Student: A phenylalanine juts from a helix at this site on the target, a DUF6894 domain-containing protein from Mesorhizobium.

The target sequence is: MARFFFDTGDRDLVLQDEIGVECAGLEEVRRVGFEGLIDLTRDALKSVDGQKLFVEVRDENGDKVLRLSLSLQIKLMR

The starting minibinder is: MIKKIKLSENDTLYIIGKGDVLLIIVRVKEKKDENGNPYTIFDVNYYAIKGGEPIEWQFVLIIELPLTEDDVFFLVDKFYDIVLQ

How do they meet?

Tutor: That residue, the target's Phe34, faces the binder's helix, while the binder's fifth strand pairs with a target strand. Every structure and outcome here is a computational prediction, and none comes from an assay. Each candidate alters the incumbent, the best binder so far, and is compared with it.

Student: What does glutamate in place of Phe79 do?

Tutor: The candidate is far less likely to bind, by the model. Phe79, on the binder's helix, rests against the target's Ile38 and Leu70, and with glutamate no reliable arrangement emerges. Burying a charge among those hydrophobic residues is probably costly.

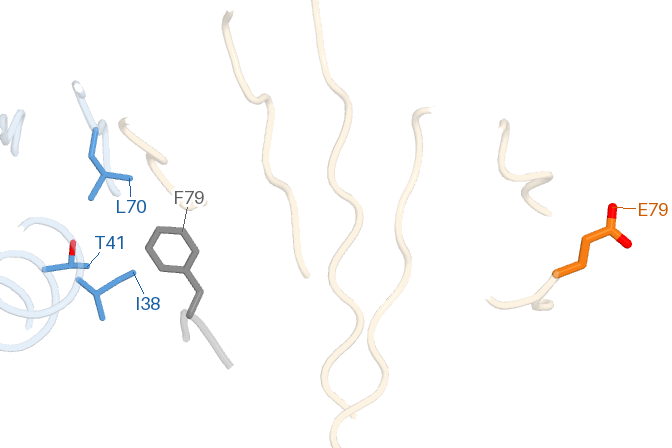
Glutamate in place of Phe79, overlaid on the incumbent's pose, with the old side chain gray, the new orange, and target Ile38, Thr41 and Leu70 blue. Here and below, any dashes link polar atoms that lie close in one sampled model; the text goes by what most predictions agree on, which may be fewer bonds.

Student: And leucine in place of Val60?

Tutor: The predicted chance of binding holds level. Leucine adds packing against the target's Ser71 and keeps the backbone hydrogen bond to it, which either side chain allows.

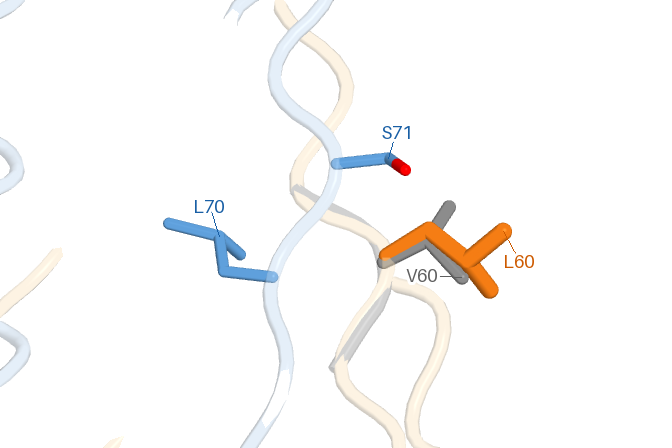
Leucine in place of Val60, beside target Leu70 and Ser71.

Student: What about isoleucine in place of Glu64, with serine in place of Leu75?

Tutor: By the model, binding becomes far less likely. Glu64, in a binder loop, forms a salt bridge with the target's Lys64, and Leu75, on the helix, touches target Phe34. The candidate cannot be placed confidently, and this pair alone cannot show which change is responsible.

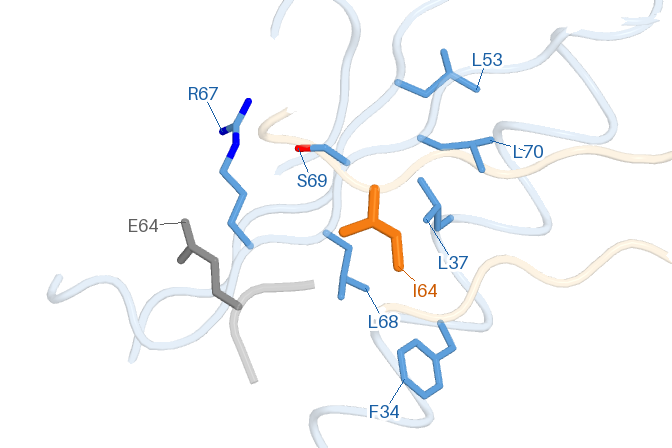
Isoleucine in place of Glu64, overlaid on the incumbent's pose, with target residues including Phe34, Arg67 and Leu68.

Student: And glutamine in place of Leu75?

Tutor: The model finds it far less likely to bind. Leucine's packing on the target's Phe34 gives way to an uncertain complex, suggesting that a polar amide is a poor partner for that ring.

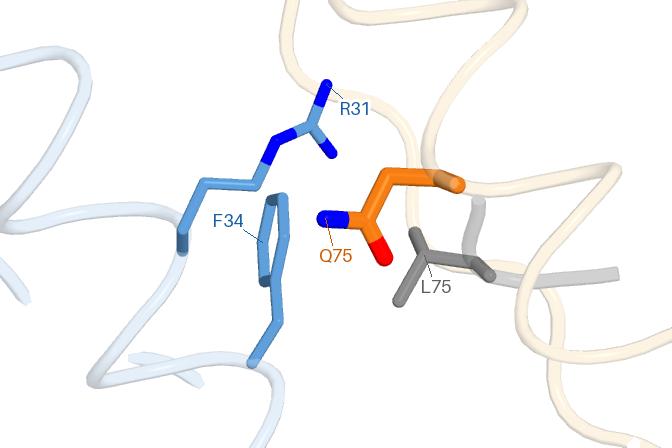
Glutamine in place of Leu75, overlaid on the incumbent's pose, near target Arg31 and Phe34.

Student: How does arginine in place of Ile55 fare?

Tutor: It is about as likely to bind, by the model. Isoleucine on the binder's strand lies against target Ile74 and Leu76, whereas arginine only grazes Lys75, Leu76 and Met77. Binder Phe79 also gains contact with target Thr41. Isoleucine's packing seems dispensable.

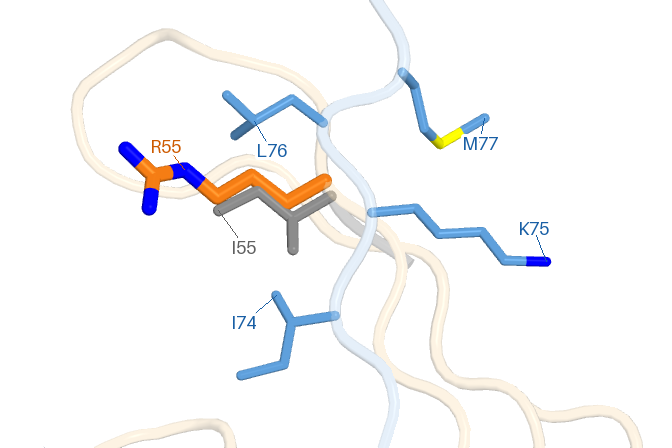
Arginine in place of Ile55, with target Ile74, Lys75, Leu76 and Met77.

Student: And alanine in place of Glu56?

Tutor: Predicted binding is essentially unchanged. Alanine preserves the strand's backbone hydrogen bond to the target's Lys75 and touches Met77, so the charge appears unnecessary.

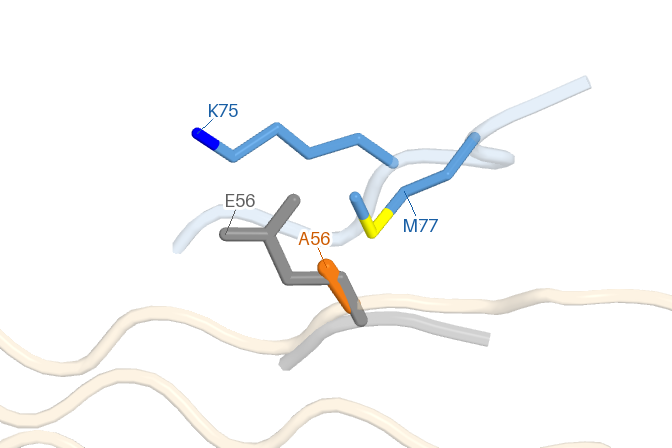
Alanine in place of Glu56, beside target Lys75 and Met77.

Student: What about tryptophan in place of Glu64?

Tutor: The model rates binding about equally likely. The salt bridge to the target's Lys64 disappears, while the backbone bond and packing with Arg67 persist. That bridge probably contributes little, as is common near solvent.

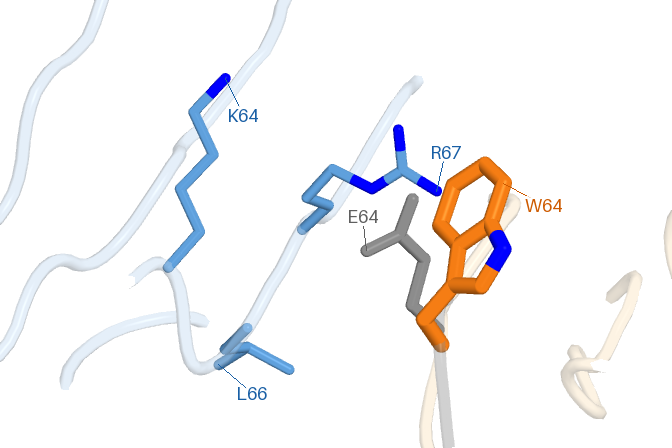
Tryptophan in place of Glu64, with target Lys64, Leu66 and Arg67.

Student: And tyrosine in place of Leu75?

Tutor: This candidate is less likely to bind, by the model. Leucine fits against the target's Phe34, but tyrosine yields no dependable placement. Its ring may be too bulky there, or its hydroxyl too polar.

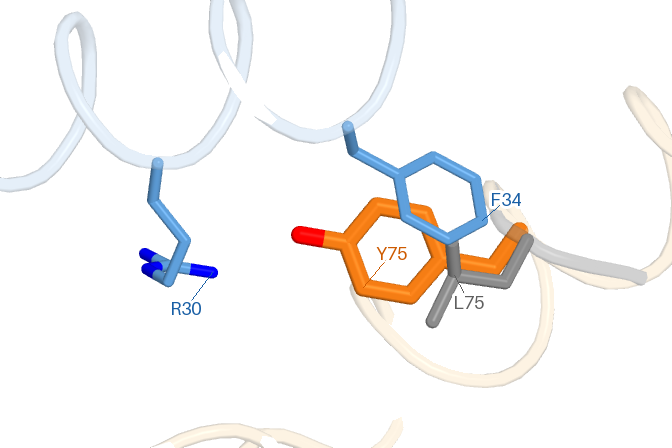
Tyrosine in place of Leu75, near target Arg30 and Phe34.

Student: What does glycine in place of Leu75 do?

Tutor: It makes binding far less likely in the model. No side chain remains to meet the target's Phe34, and the complex is uncertain. Glycine may also loosen the binder's helix.

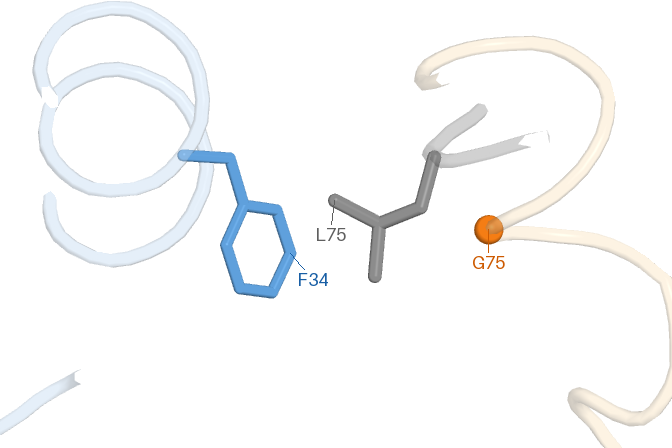
Glycine in place of Leu75, overlaid on the incumbent's pose, facing target Phe34.

Student: How about aspartate in place of both Glu56 and Ile82?

Tutor: The predicted likelihood of binding falls steeply. Glu56 bonds to target Lys75 through its backbone, and Ile82, on the helix, nestles against target Thr41, Arg42 and Leu45. The candidate has no trustworthy arrangement. Since position 56 tolerates alanine, losing Ile82's packing is the likelier cause, though neither change is isolated.

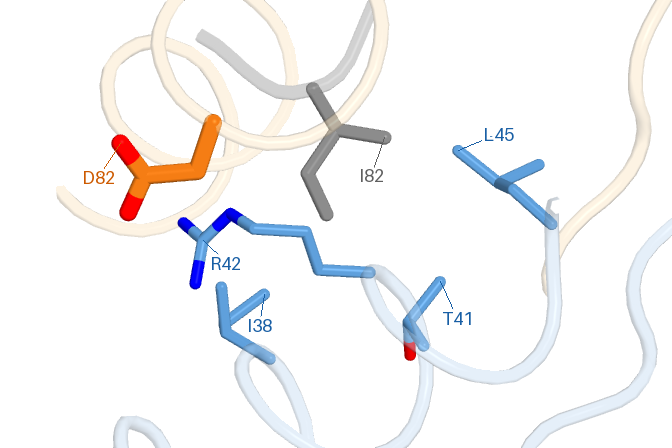
Aspartate in place of Ile82, overlaid on the incumbent's pose, with target Ile38, Thr41, Arg42 and Leu45.

Student: And threonine in place of Asp70, with histidine in place of Asp71?

Tutor: That pair is far less likely to bind, by the model. On the binder's helix, Asp70 only brushes target Arg31, but Asp71 forms salt bridges with Arg30 and Arg31 and touches Phe34. The new placement is unreliable. Lost charge pairing is a plausible cause, although the changes cannot be separated.

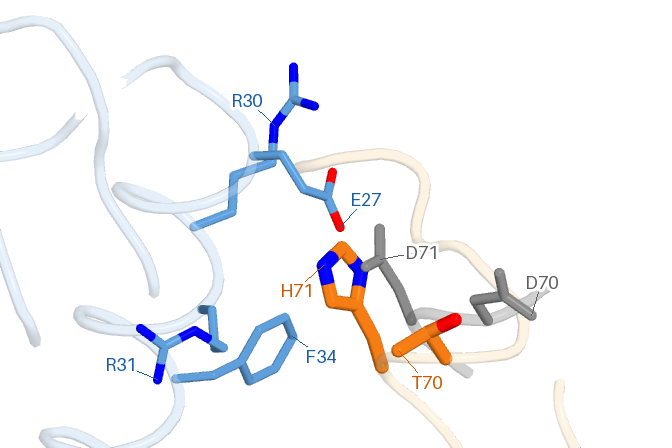
Threonine in place of Asp70 and histidine in place of Asp71, with target Glu27, Arg30, Arg31 and Phe34.

Student: What about glutamine in place of Pro54?

Tutor: The modelled chance of binding hardly moves. At this strand position, glutamine reproduces proline's backbone hydrogen bond and packing with the target's Met77.

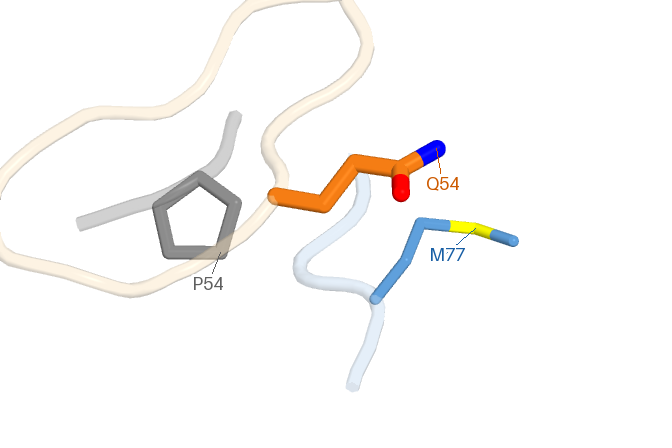
Glutamine in place of Pro54, beside target Met77.

Student: And alanine in place of Glu64?

Tutor: Binding is about as likely, by the model, so the starting design is still the incumbent. Alanine loses the bridge to target Lys64 and the packing on Arg67 but keeps the backbone bond to Arg67, apparently the part that matters.

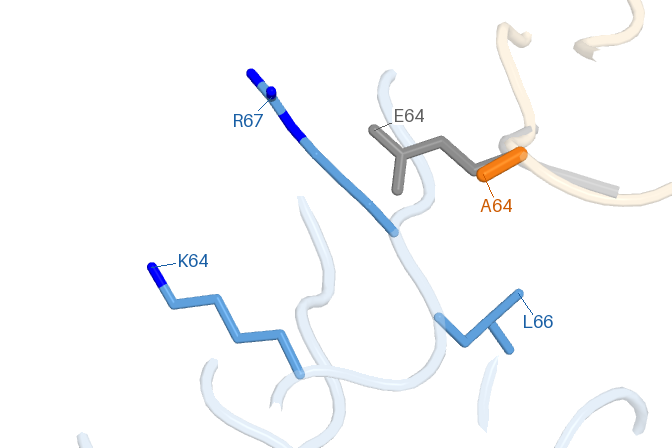
Alanine in place of Glu64, with target Lys64, Leu66 and Arg67.

Student: How does serine in place of Leu65 fare?

Tutor: It is more likely to bind, by the model, and becomes the incumbent. Leucine in this binder loop leans on target Leu66, while serine merely skims Leu66 and Arg30. Binder Ile63 also loses contact with target Phe34. These contacts do not explain the gain.

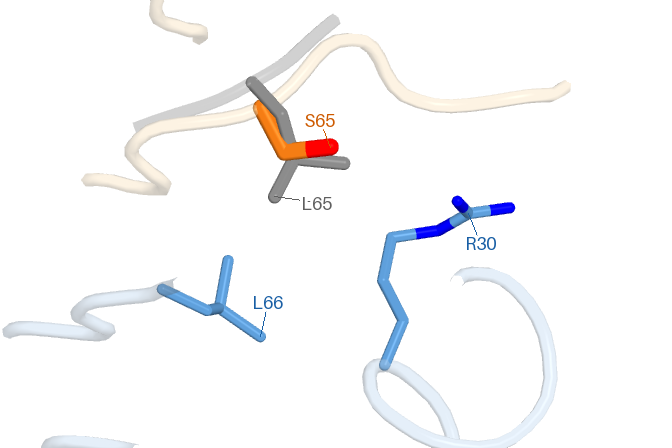
Serine in place of Leu65, near target Arg30 and Leu66.

Student: And leucine in place of Pro54?

Tutor: The model makes binding more likely, and leucine joins Ser65 in the incumbent. In the Ser65 design, proline only lies against target Met77. Leucine keeps that contact and restores the backbone hydrogen bond, while binder Ile63 regains target Phe34. Firmer strand pairing may help, though glutamine makes the same bond in the starting design without benefit.

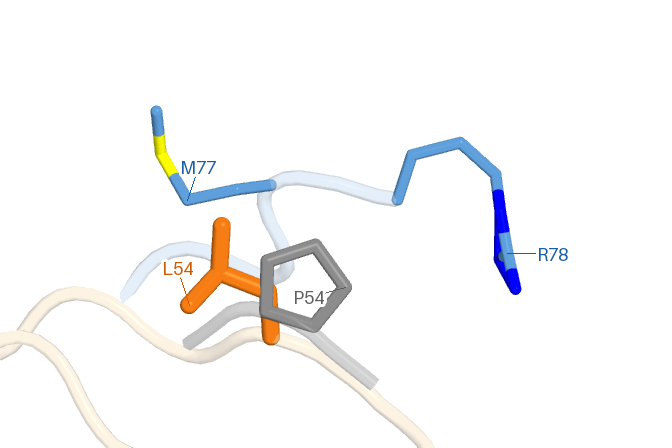
Leucine in place of Pro54, beside target Met77 and Arg78.

Student: What about alanine in place of Val44, with isoleucine in place of Leu67?

Tutor: This candidate is far more likely to bind, by the model, and both changes carry forward. Position 44, on the binder's fourth strand, has no lasting target contact either way. In the loop, Leu67 by now only grazes target Phe34, and isoleucine grazes Phe34 and Arg30. Binder Phe59 loses contact with target Thr41. The contacts leave the gain unexplained, and neither change can take sole credit.

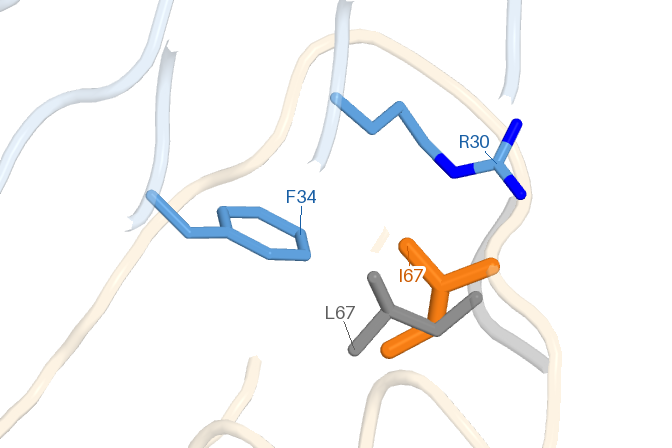
Isoleucine in place of Leu67, near target Arg30 and Phe34.

Student: And phenylalanine in place of Trp57?

Tutor: Predicted binding is neither more nor less likely, so tryptophan stays. Either ring on this strand covers the target's Ile74, suggesting the smaller one suffices. Binder Phe59 also regains contact with target Thr41.

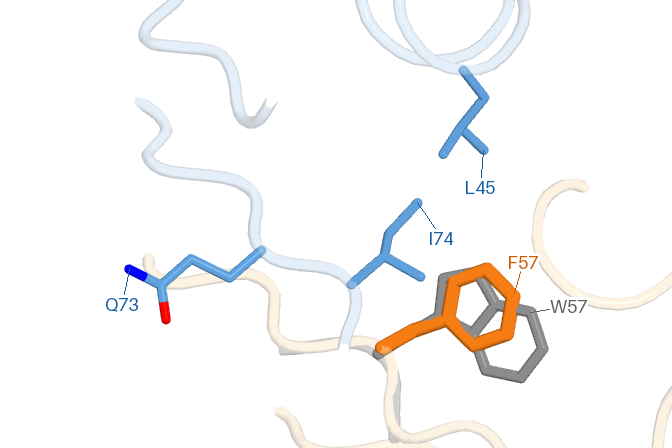
Phenylalanine in place of Trp57, with target Leu45, Gln73 and Ile74.

Student: Which design comes out best?

Tutor: The one carrying Ala44, Leu54, Ser65 and Ile67, which the model finds far more likely to bind than the start, with a confidently predicted interface.

Its sequence is: MIKKIKLSENDTLYIIGKGDVLLIIVRVKEKKDENGNPYTIFDANYYAIKGGELIEWQFVLIIESPITEDDVFFLVDKFYDIVLQ

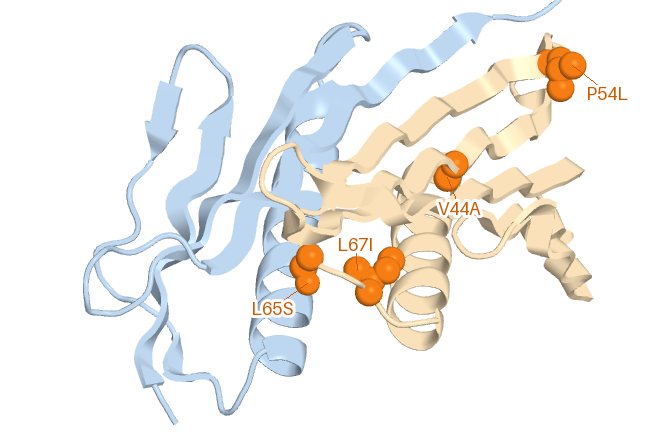
The final complex, with the target pale blue, the binder pale orange and side chains differing from the start as orange spheres.

Student: So what does this target want from a binder?

Tutor: The predictions favor a strand whose backbone, at alternate positions from 54 to 64, pairs with the target from Met77 back to Arg67. Side chains can vary at 56, 60 and 64, while hydrophobic Trp57, Phe59, Leu61 and Ile63 cover the target's Ile74, Leu72, Leu70 and Leu68. They also favor leucine at binder position 54, serine at 65, and Ala44 together with Ile67.

The binder's helix appears more demanding. The preferred pattern is leucine at 75 against target Phe34, phenylalanine at 79 against target Ile38 and Leu70, and, judging from paired changes, a hydrophobic residue at 82 and an acid at 71 facing target Arg30 and Arg31. The predictions argue against losing that acid, putting charge into the hydrophobic face, or making position 75 polar, bulkier or empty.